The starting design was an antibody Fv set against diaminopimelate epimerase from Bacillaceae.

Target: MNYLFHFETMKVVMIMKEEYRFRFQVHKVEESGDEYQSRDVTVFARIYNNKKDLICEGLFRVRFNAIGIYPFPADVAELISSKHLQRLLLMELKRYIKPQRKYLTPGEYKPVW

Starting design: VH: EVQLVQSGAEVKKPGESLKISCKGSGYTFDDYFIGWVRQMPGKGLEWMGYIFPGFSSIRYSEKFKVQVTISADKSISTAYLQWSSLKASDTAMYYCARSGGESGSPSRFAVWGQGTLVTVSS VL: DIVMTQTPLSLSVTPGQPASISCRSSQSLVNIDVKTYLHWYLQKPGQSPQLLIYEISNRASGVPDRFSGSGSGTDFTLKISRVEAEDVGVYYCMQFYNFRATFGQGTKVEIK

Folding the sequences together gives this model.
Amino acid sequence: MNYLFHFETMKVVMIMKEEYRFRFQVHKVEESGDEYQSRDVTVFARIYNNKKDLICEGLFRVRFNAIGIYPFPADVAELISSKHLQRLLLMELKRYIKPQRKYLTPGEYKPVW
Amino acid sequence: EVQLVQSGAEVKKPGESLKISCKGSGYTFDDYFIGWVRQMPGKGLEWMGYIFPGFSSIRYSEKFKVQVTISADKSISTAYLQWSSLKASDTAMYYCARSGGESGSPSRFAVWGQGTLVTVSS
Amino acid sequence: DIVMTQTPLSLSVTPGQPASISCRSSQSLVNIDVKTYLHWYLQKPGQSPQLLIYEISNRASGVPDRFSGSGSGTDFTLKISRVEAEDVGVYYCMQFYNFRATFGQGTKVEIK
């Protein structure tokens, strides 16, 4: 009973996790000028629904330093109404920046595609 | 001061090519979308499309996607609208406009150029 | 394409009186994921358009508080609480939905 219920619950959650698809591209990196020697990454993002329709295109900032990675919630809230999508986008922006931190030096970035 | 300055008026014949320009100043050109809007004589506004110059991300109105080419040269902070073969029906005022908001959404036009009058007649 | 229909197409107003312009879309502009991108522009005689109202009800920078926007779904309204001489021109609604935009046909506002 409990095993089958949890399995079906997990399957539904997995399907909902694939509700959106995100494509990110670094636009620029700047020194933030704060006391933590942070850098601000401006990310160009395209967000697609599960039907592959483009639903959002815009710029989102992510700050990072030695302590952590902090997407700007205000940038997300300006374009996105759905709180569920806001949380997913914040999480995906953080995941996108994390492995790139040592390569994200100040400057403008050209698209690779 | 944020400004969009467009190239001067054009008088052309059918079949000729044309490229008009929109130069941005007073802001970081690559951080904003630039859109194009047509206004035929005595008529309303028509959305033609937009470009994000940083990545040349371009979207067209279905009506205009085969009639014009939108482009930009970010090294000189300039967007372009271009025809390969003009028709008399292309006679209109053409505006460029920059997106609004700090997040750089293409949804609205906050700053407008002065317009470029294009006249196509035999 | 989404058709935007404005009414009236022409409006003659006594100075100091209110004015109201309607804009109707051929389909709902609501998207559960993003804002409703319904905007209003004013084109004064001989000038470029200027943004008045964005996302239904937000006034653009420098726009007086006598301008207000409202609506939802398919029906939207621009109101001018007290029309002044500087408010003459053509008012356009514009939708941006699914990365395509269309304008309404315009409403000419004149002082009588």
């Amino acid at each position: 009973m409990n095993y089958l219920f949890h399995f079906e619950t997990m399957k539904v959650v997995m399907i909902m996790k694939e509700e959106y698809r995100f494509r990110f591209q670094v636009h620029k990196v700047e020194e933030s000028g704060d006391e933590y020697q942070s850098r601000d990454v401006t990310v160009f993002a395209r967000i697609y629904n599960n039907k592959k329709d483009l639903i959002c295109e815009g710029l989102f900032r992510v700050r990072f330093n030695a302590i952590g990675i902090y997407p700007f919630p205000a940038d997300v809230a300006e374009l996105i109404s759905s709180k569920h999508l806001q949380r997913l986008l914040l999480m995906e922006l953080k995941r996108y920046i994390k492995p790139q931190r040592k390569y994200l030096t100040p400057g403008e970035y050209k698209p690779v595609w | 001061e944020v400004q969009l300055v467009q190239s001067g008026a054009e008088v052309k014949k059918p079949g000729e090519s044309l490229k008009i320009s929109c130069k941005g100043s007073g802001y970081t050109f690559d951080d904003y979308f630039i859109g194009w809007v047509r206004q035929m004589p005595g008529k309303g506004l028509e959305w033609m499309g937009y470009i994000f110059p940083g990545f040349s991300s371009i979207r067209y109105s279905e009506k205009f996607k085969v009639q014009v080419t939108i482009s930009a040269d970010k090294s000189i902070s300039t967007a372009y609208l271009q025809w390969s073969s003009l028709k008399a029906s292309d006679t209109a005022m053409y505006y460029c406009a920059r997106s609004g908001g700090e997040s750089g959404s293409p949804s609205r036009f906050a700053v407008w150029g002065q317009g470029t009058l294009v006249t196509v007649s035999s | 394409d989404i058709v935007m229909t404005q009414t009236p197409l022409s409006l003659s107003v006594t100075p100091g009186q209110p004015a109201s312009i309607s804009c109707r879309s051929s389909q709902s502009l609501v998207n559960i994921d993003v804002k409703t991108y319904l905007h209003w522009y004013l084109q004064k005689p001989g000038q470029s358009p200027q943004l008045l109202i964005y996302e239904i009800s937000n006034r653009a920078s420098g726009v007086p508080d006598r301008f207000s926007g409202s609506g939802s779904g398919t029906d939207f309204t621009l109101k001018i609480s007290r029309v002044e001489a500087e408010d003459v021109g053509v008012y356009y609604c514009m939708q941006f939905y699914n990365f395509r935009a269309t304008f309404g046909q315009g409403t000419k506002v004149e002082i009588k």

Numbering runs sequentially along each chain; binder residues carry VH or VL, and all others are the target's. Every structure was modelled, and every effect on binding came from calculation rather than experiment.

VH F33, VH F52 and VH F55 covered the target's strands around F44, while VH Y50, VH S57 and VH R59 made polar contacts with E57. CDR-L3 rested on L54 through E57, and CDR-L1 hydrogen-bonded along the stretch from L79 to S82.

## Step 1: VL N31→Q

VL N31 only grazed I55. The binder with VL N31→Q was predicted to match the running best, here the starting design. Glutamine found no lasting contact, which probably explained the indifference, and it was not kept.

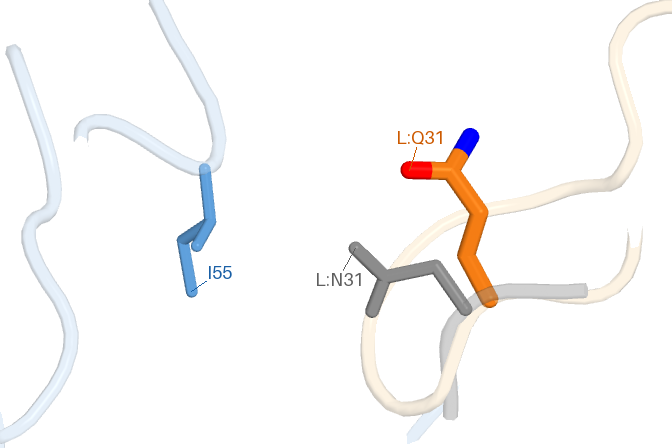
VL N31→Q beside I55, with the old side chain gray, the new one orange and the target blue. The close-ups each come from a single predicted structure, whose polar contacts are dashed; only those that persist from model to model count as bonds in the text.

## Step 2: VL F99→V

VL F99, in CDR-L3, lay across L54, I55, C56 and E57. With VL F99→V, the binder was expected to bind far more avidly, and it became the running best. Valine touched only L54 and C56, while VH Y50 and VH P106 settled against E57. The smaller side chain may have relieved crowding and let VH sit closer.

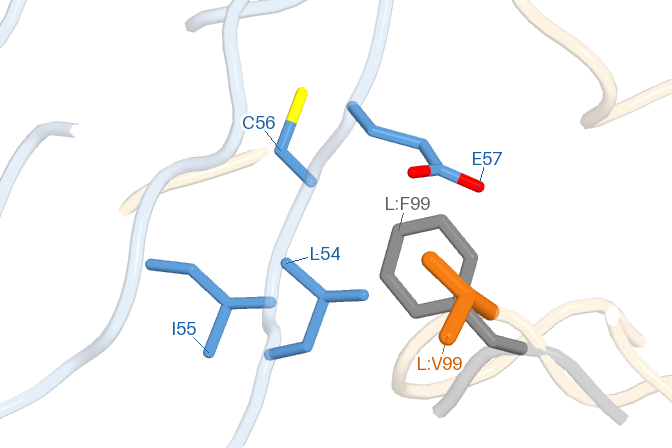
VL F99→V beside L54, I55, C56 and E57.

## Step 3: VH E102→R

VH E102, in CDR-H3, scarcely reached E78. For VH E102→R, the prediction was tighter binding, and the replacement was carried forward. Arginine lay against A74 and D75, and its backbone hydrogen-bonded to E78. A positive charge presumably suited this acidic patch better, despite the nearby R61.

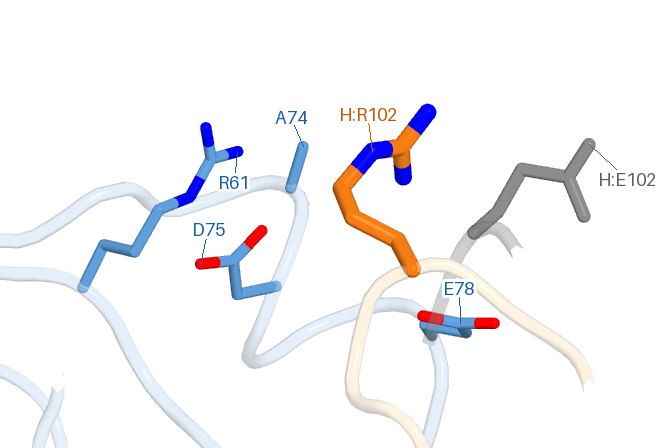
VH E102→R among R61, A74, D75 and E78.

## Step 4: VL V99→F

VL V99 rested on L54 and C56. Restoring the ring by VL V99→F weakened predicted binding, so valine stayed. Phenylalanine regained I55 and E57, but VH Y50 lost its packing against E57 and VH F33 left F44. Extra contact at one position apparently cost a better fit elsewhere.

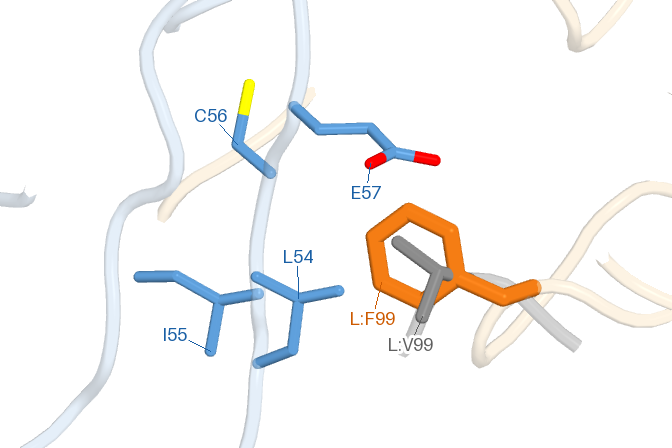
VL V99→F beside L54, I55, C56 and E57.

## Step 5: VL V34→I

VL V34, in CDR-L1, touched C56 and bonded to S81 through its backbone. After VL V34→I, affinity was expected to stay put, and valine remained. Isoleucine reached both I55 and C56, but VL D33 slipped off I55, so the changes may have cancelled.

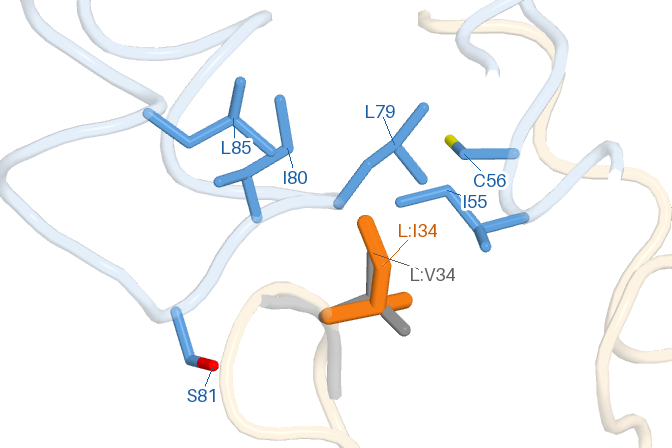
VL V34→I near I55, C56 and S81.

## Step 6: VH F55→L, VL I32→L and VL Y37→F

VH F55, in CDR-H2, covered Q25, H27, F44 and P111. In CDR-L1, VL I32 brushed S81 and S82, and VL Y37 hydrogen-bonded to the L79 backbone. The binder with all three replacements was predicted to outbind the running best, and took its place.

VH L55 kept the ring's partners, the VL L32 backbone bonded to S81, and VL F37 leaned on L79. VH R102 also gained a salt bridge with D75. Nonpolar contact with L79 may have helped, but no replacement was tested alone.

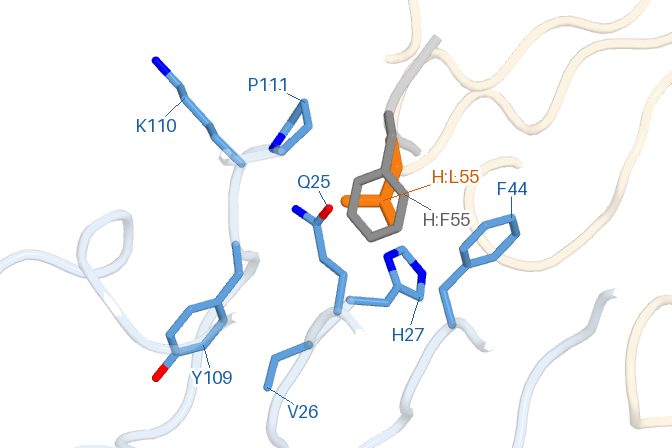
VH F55→L near Q25, H27, F44 and P111.

## Step 7: VH D31→E

VH D31, in CDR-H1, hydrogen-bonded to H27 and formed a salt bridge with K28. With VH D31→E, the binder was expected to bind much as before, and aspartate stayed. Glutamate preserved the bridge but lost the H27 bond and approached the like-charged E30. A new bridge from VH D30 to K28 perhaps compensated.

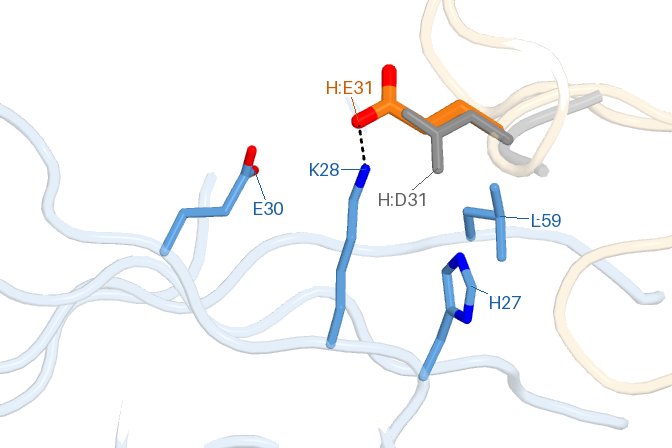
VH D31→E near H27, K28 and E30.

## Step 8: VH F33→Y

VH F33, also in CDR-H1, sat against F44 and E57. For VH F33→Y, computed binding resembled that of the running best, which stood. Tyrosine hydrogen-bonded to E57 but left F44, and VH R59 lost its bridge to E57. One polar partner seemingly displaced another.

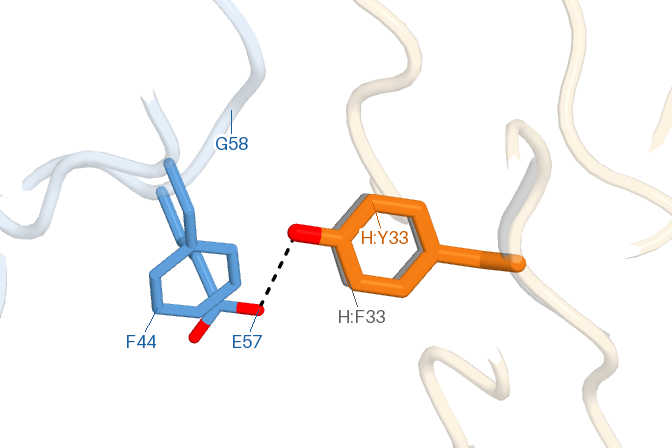
VH F33→Y beside F44, E57 and G58.

## Step 9: VH L55→R, VH S57→W and VL V34→Q

VH L55 contacted Q25, H27, F44 and P111, while nearby VH S57 touched F44 and hydrogen-bonded to R46. VL V34 met I55 and S81. Together, the replacements greatly weakened predicted binding and were discarded.

Arginine hydrogen-bonded to Q25 and the backbones of V26 and Y109, but left F44. Tryptophan spread over Q25, F44, R46 and W113 without the R46 bond. Glutamine left I55, and VL D33 lost backbone bonds to S81 and S82. Buried polar groups or excess bulk could have been responsible, but the effects could not be separated.

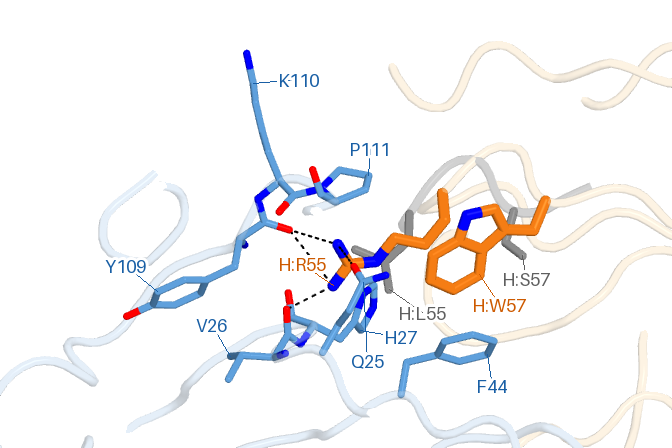
VH L55→R and VH S57→W near Q25, H27, F44 and P111.

## Step 10: VL V34→M

VL V34 lay against I55, its backbone bonded to S81. After VL V34→M, affinity was predicted to hold steady, and valine stayed. Methionine additionally reached C56, L79 and I80, a gain possibly offset by the loss of the bridge between VH R102 and D75.

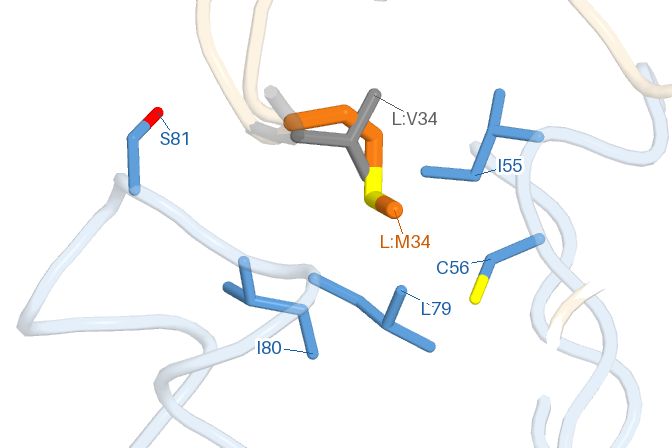
VL V34→M among I55, C56, L79, I80 and S81.

## Step 11: VH S103→Y

VH S103, in CDR-H3, paired backbones with L59, hydrogen-bonded to E78 and touched L79. The binder with VH S103→Y was computed to equal the running best and was not kept. Tyrosine exchanged those contacts for packing against L59 and R61, apparently an even trade.

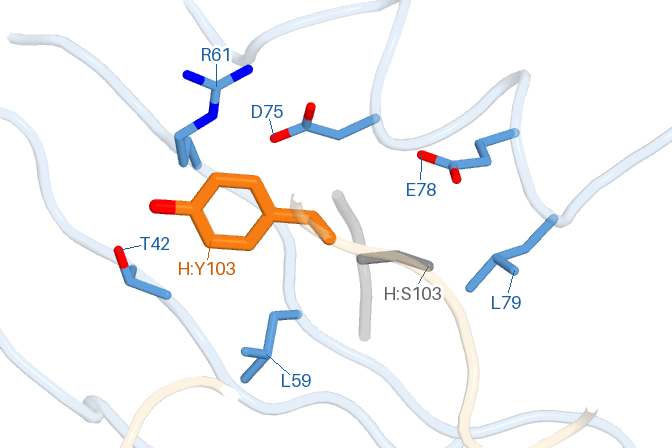
VH S103→Y near L59, R61, E78 and L79.

## Step 12: VH D30→T, VH L55→F and VH I58→T

VH D30 bonded to H27 through its backbone and lay near the like-charged E108. VH L55 occupied its patch beside F44, and VH I58 had no stable partner. With these replacements, the binder was expected to bind about as avidly as before, and none was retained.

VH T30 kept the backbone bond without the repulsion, VH F55 added W113, and VH T58 stayed out of contact. This hinted, without proof, that either hydrophobic residue served at VH position 55.

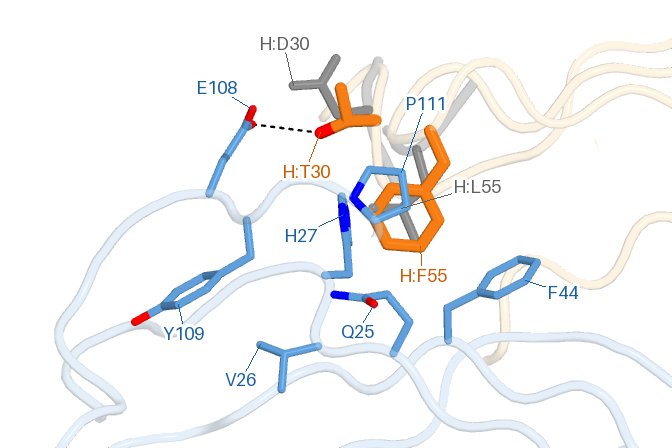
VH L55→F and VH D30→T near H27, F44, E108 and P111.

## Step 13: VL N98→H

VL N98, in CDR-L3, rested on I55. For VH-neighbouring CDR-L3 carrying VL N98→H, the prediction was binding like that of the running best, so asparagine remained. Histidine added D53, but VL V34 lost I55, probably leaving little net gain.

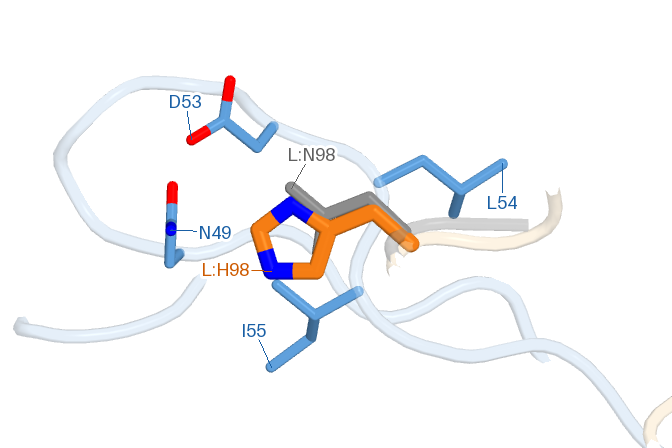
VL N98→H near N49, D53, L54 and I55.

## Step 14: VH R59→K

VH R59, in CDR-H2, bridged to E57 while lying near the positive R46. VH R59→K left predicted binding essentially unchanged and was not adopted. Lysine merely brushed L54, so attraction and repulsion may have vanished in similar measure.

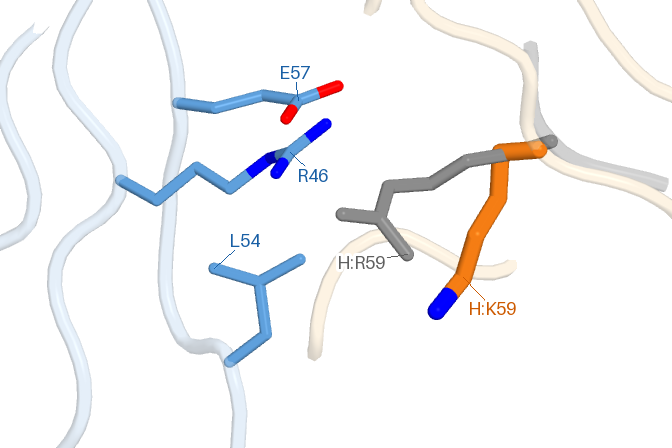
VH R59→K near R46, L54 and E57.

## Step 15: VL N31→D

VL N31 lightly touched I55 and S81. After VL N31→D, affinity was expected to remain level, and asparagine stayed. Aspartate made the same glancing contacts, suggesting, as glutamine had, a peripheral position.

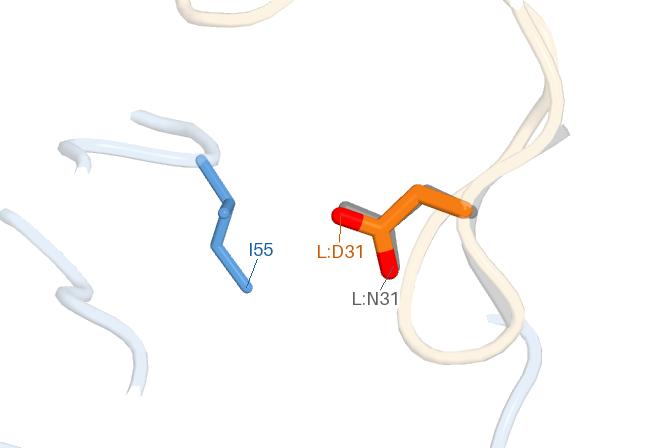
VL N31→D beside I55.

## What the predictions favored

The best design came from step 6 and carried VH F55→L, VH E102→R, VL I32→L, VL Y37→F and VL F99→V. It was predicted to bind far better than the start, with a confidently modelled interface.

Final design: VH: EVQLVQSGAEVKKPGESLKISCKGSGYTFDDYFIGWVRQMPGKGLEWMGYIFPGLSSIRYSEKFKVQVTISADKSISTAYLQWSSLKASDTAMYYCARSGGRSGSPSRFAVWGQGTLVTVSS VL: DIVMTQTPLSLSVTPGQPASISCRSSQSLVNLDVKTFLHWYLQKPGQSPQLLIYEISNRASGVPDRFSGSGSGTDFTLKISRVEAEDVGVYYCMQFYNVRATFGQGTKVEIK

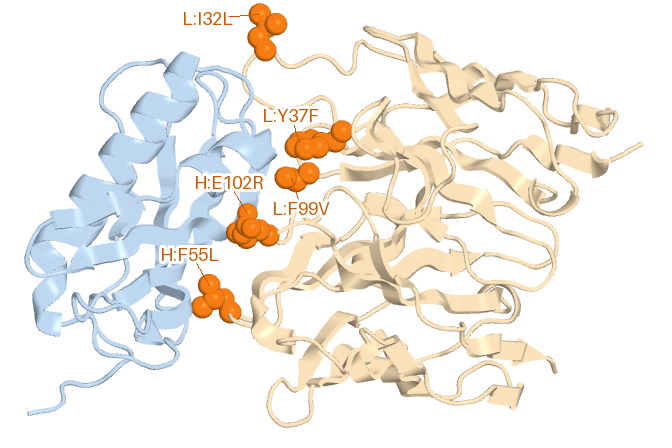
The final complex, with the target pale blue, the binder pale orange and side chains differing from the start as orange spheres.

The predictions most clearly favored compact valine at VL 99, against L54 and C56, and arginine at VH 102, beside D75 and E78. Leucines at VH 55 and VL 32 with phenylalanine at VL 37 were favored as a group. The modelled interface also rested on hydrophobic cover around F44, the bond from VH Y50 to E57, and CDR-L1 backbone bonds from L79 to S82. VL 34 tolerated larger hydrophobic residues without benefit.

The choices to avoid were a bulky ring at VL 99, an acid at VH 102, and the combination of VH R55, VH W57 and VL Q34. Overall, the predictions favored complementary charge and side chains that left their neighbors room to fit.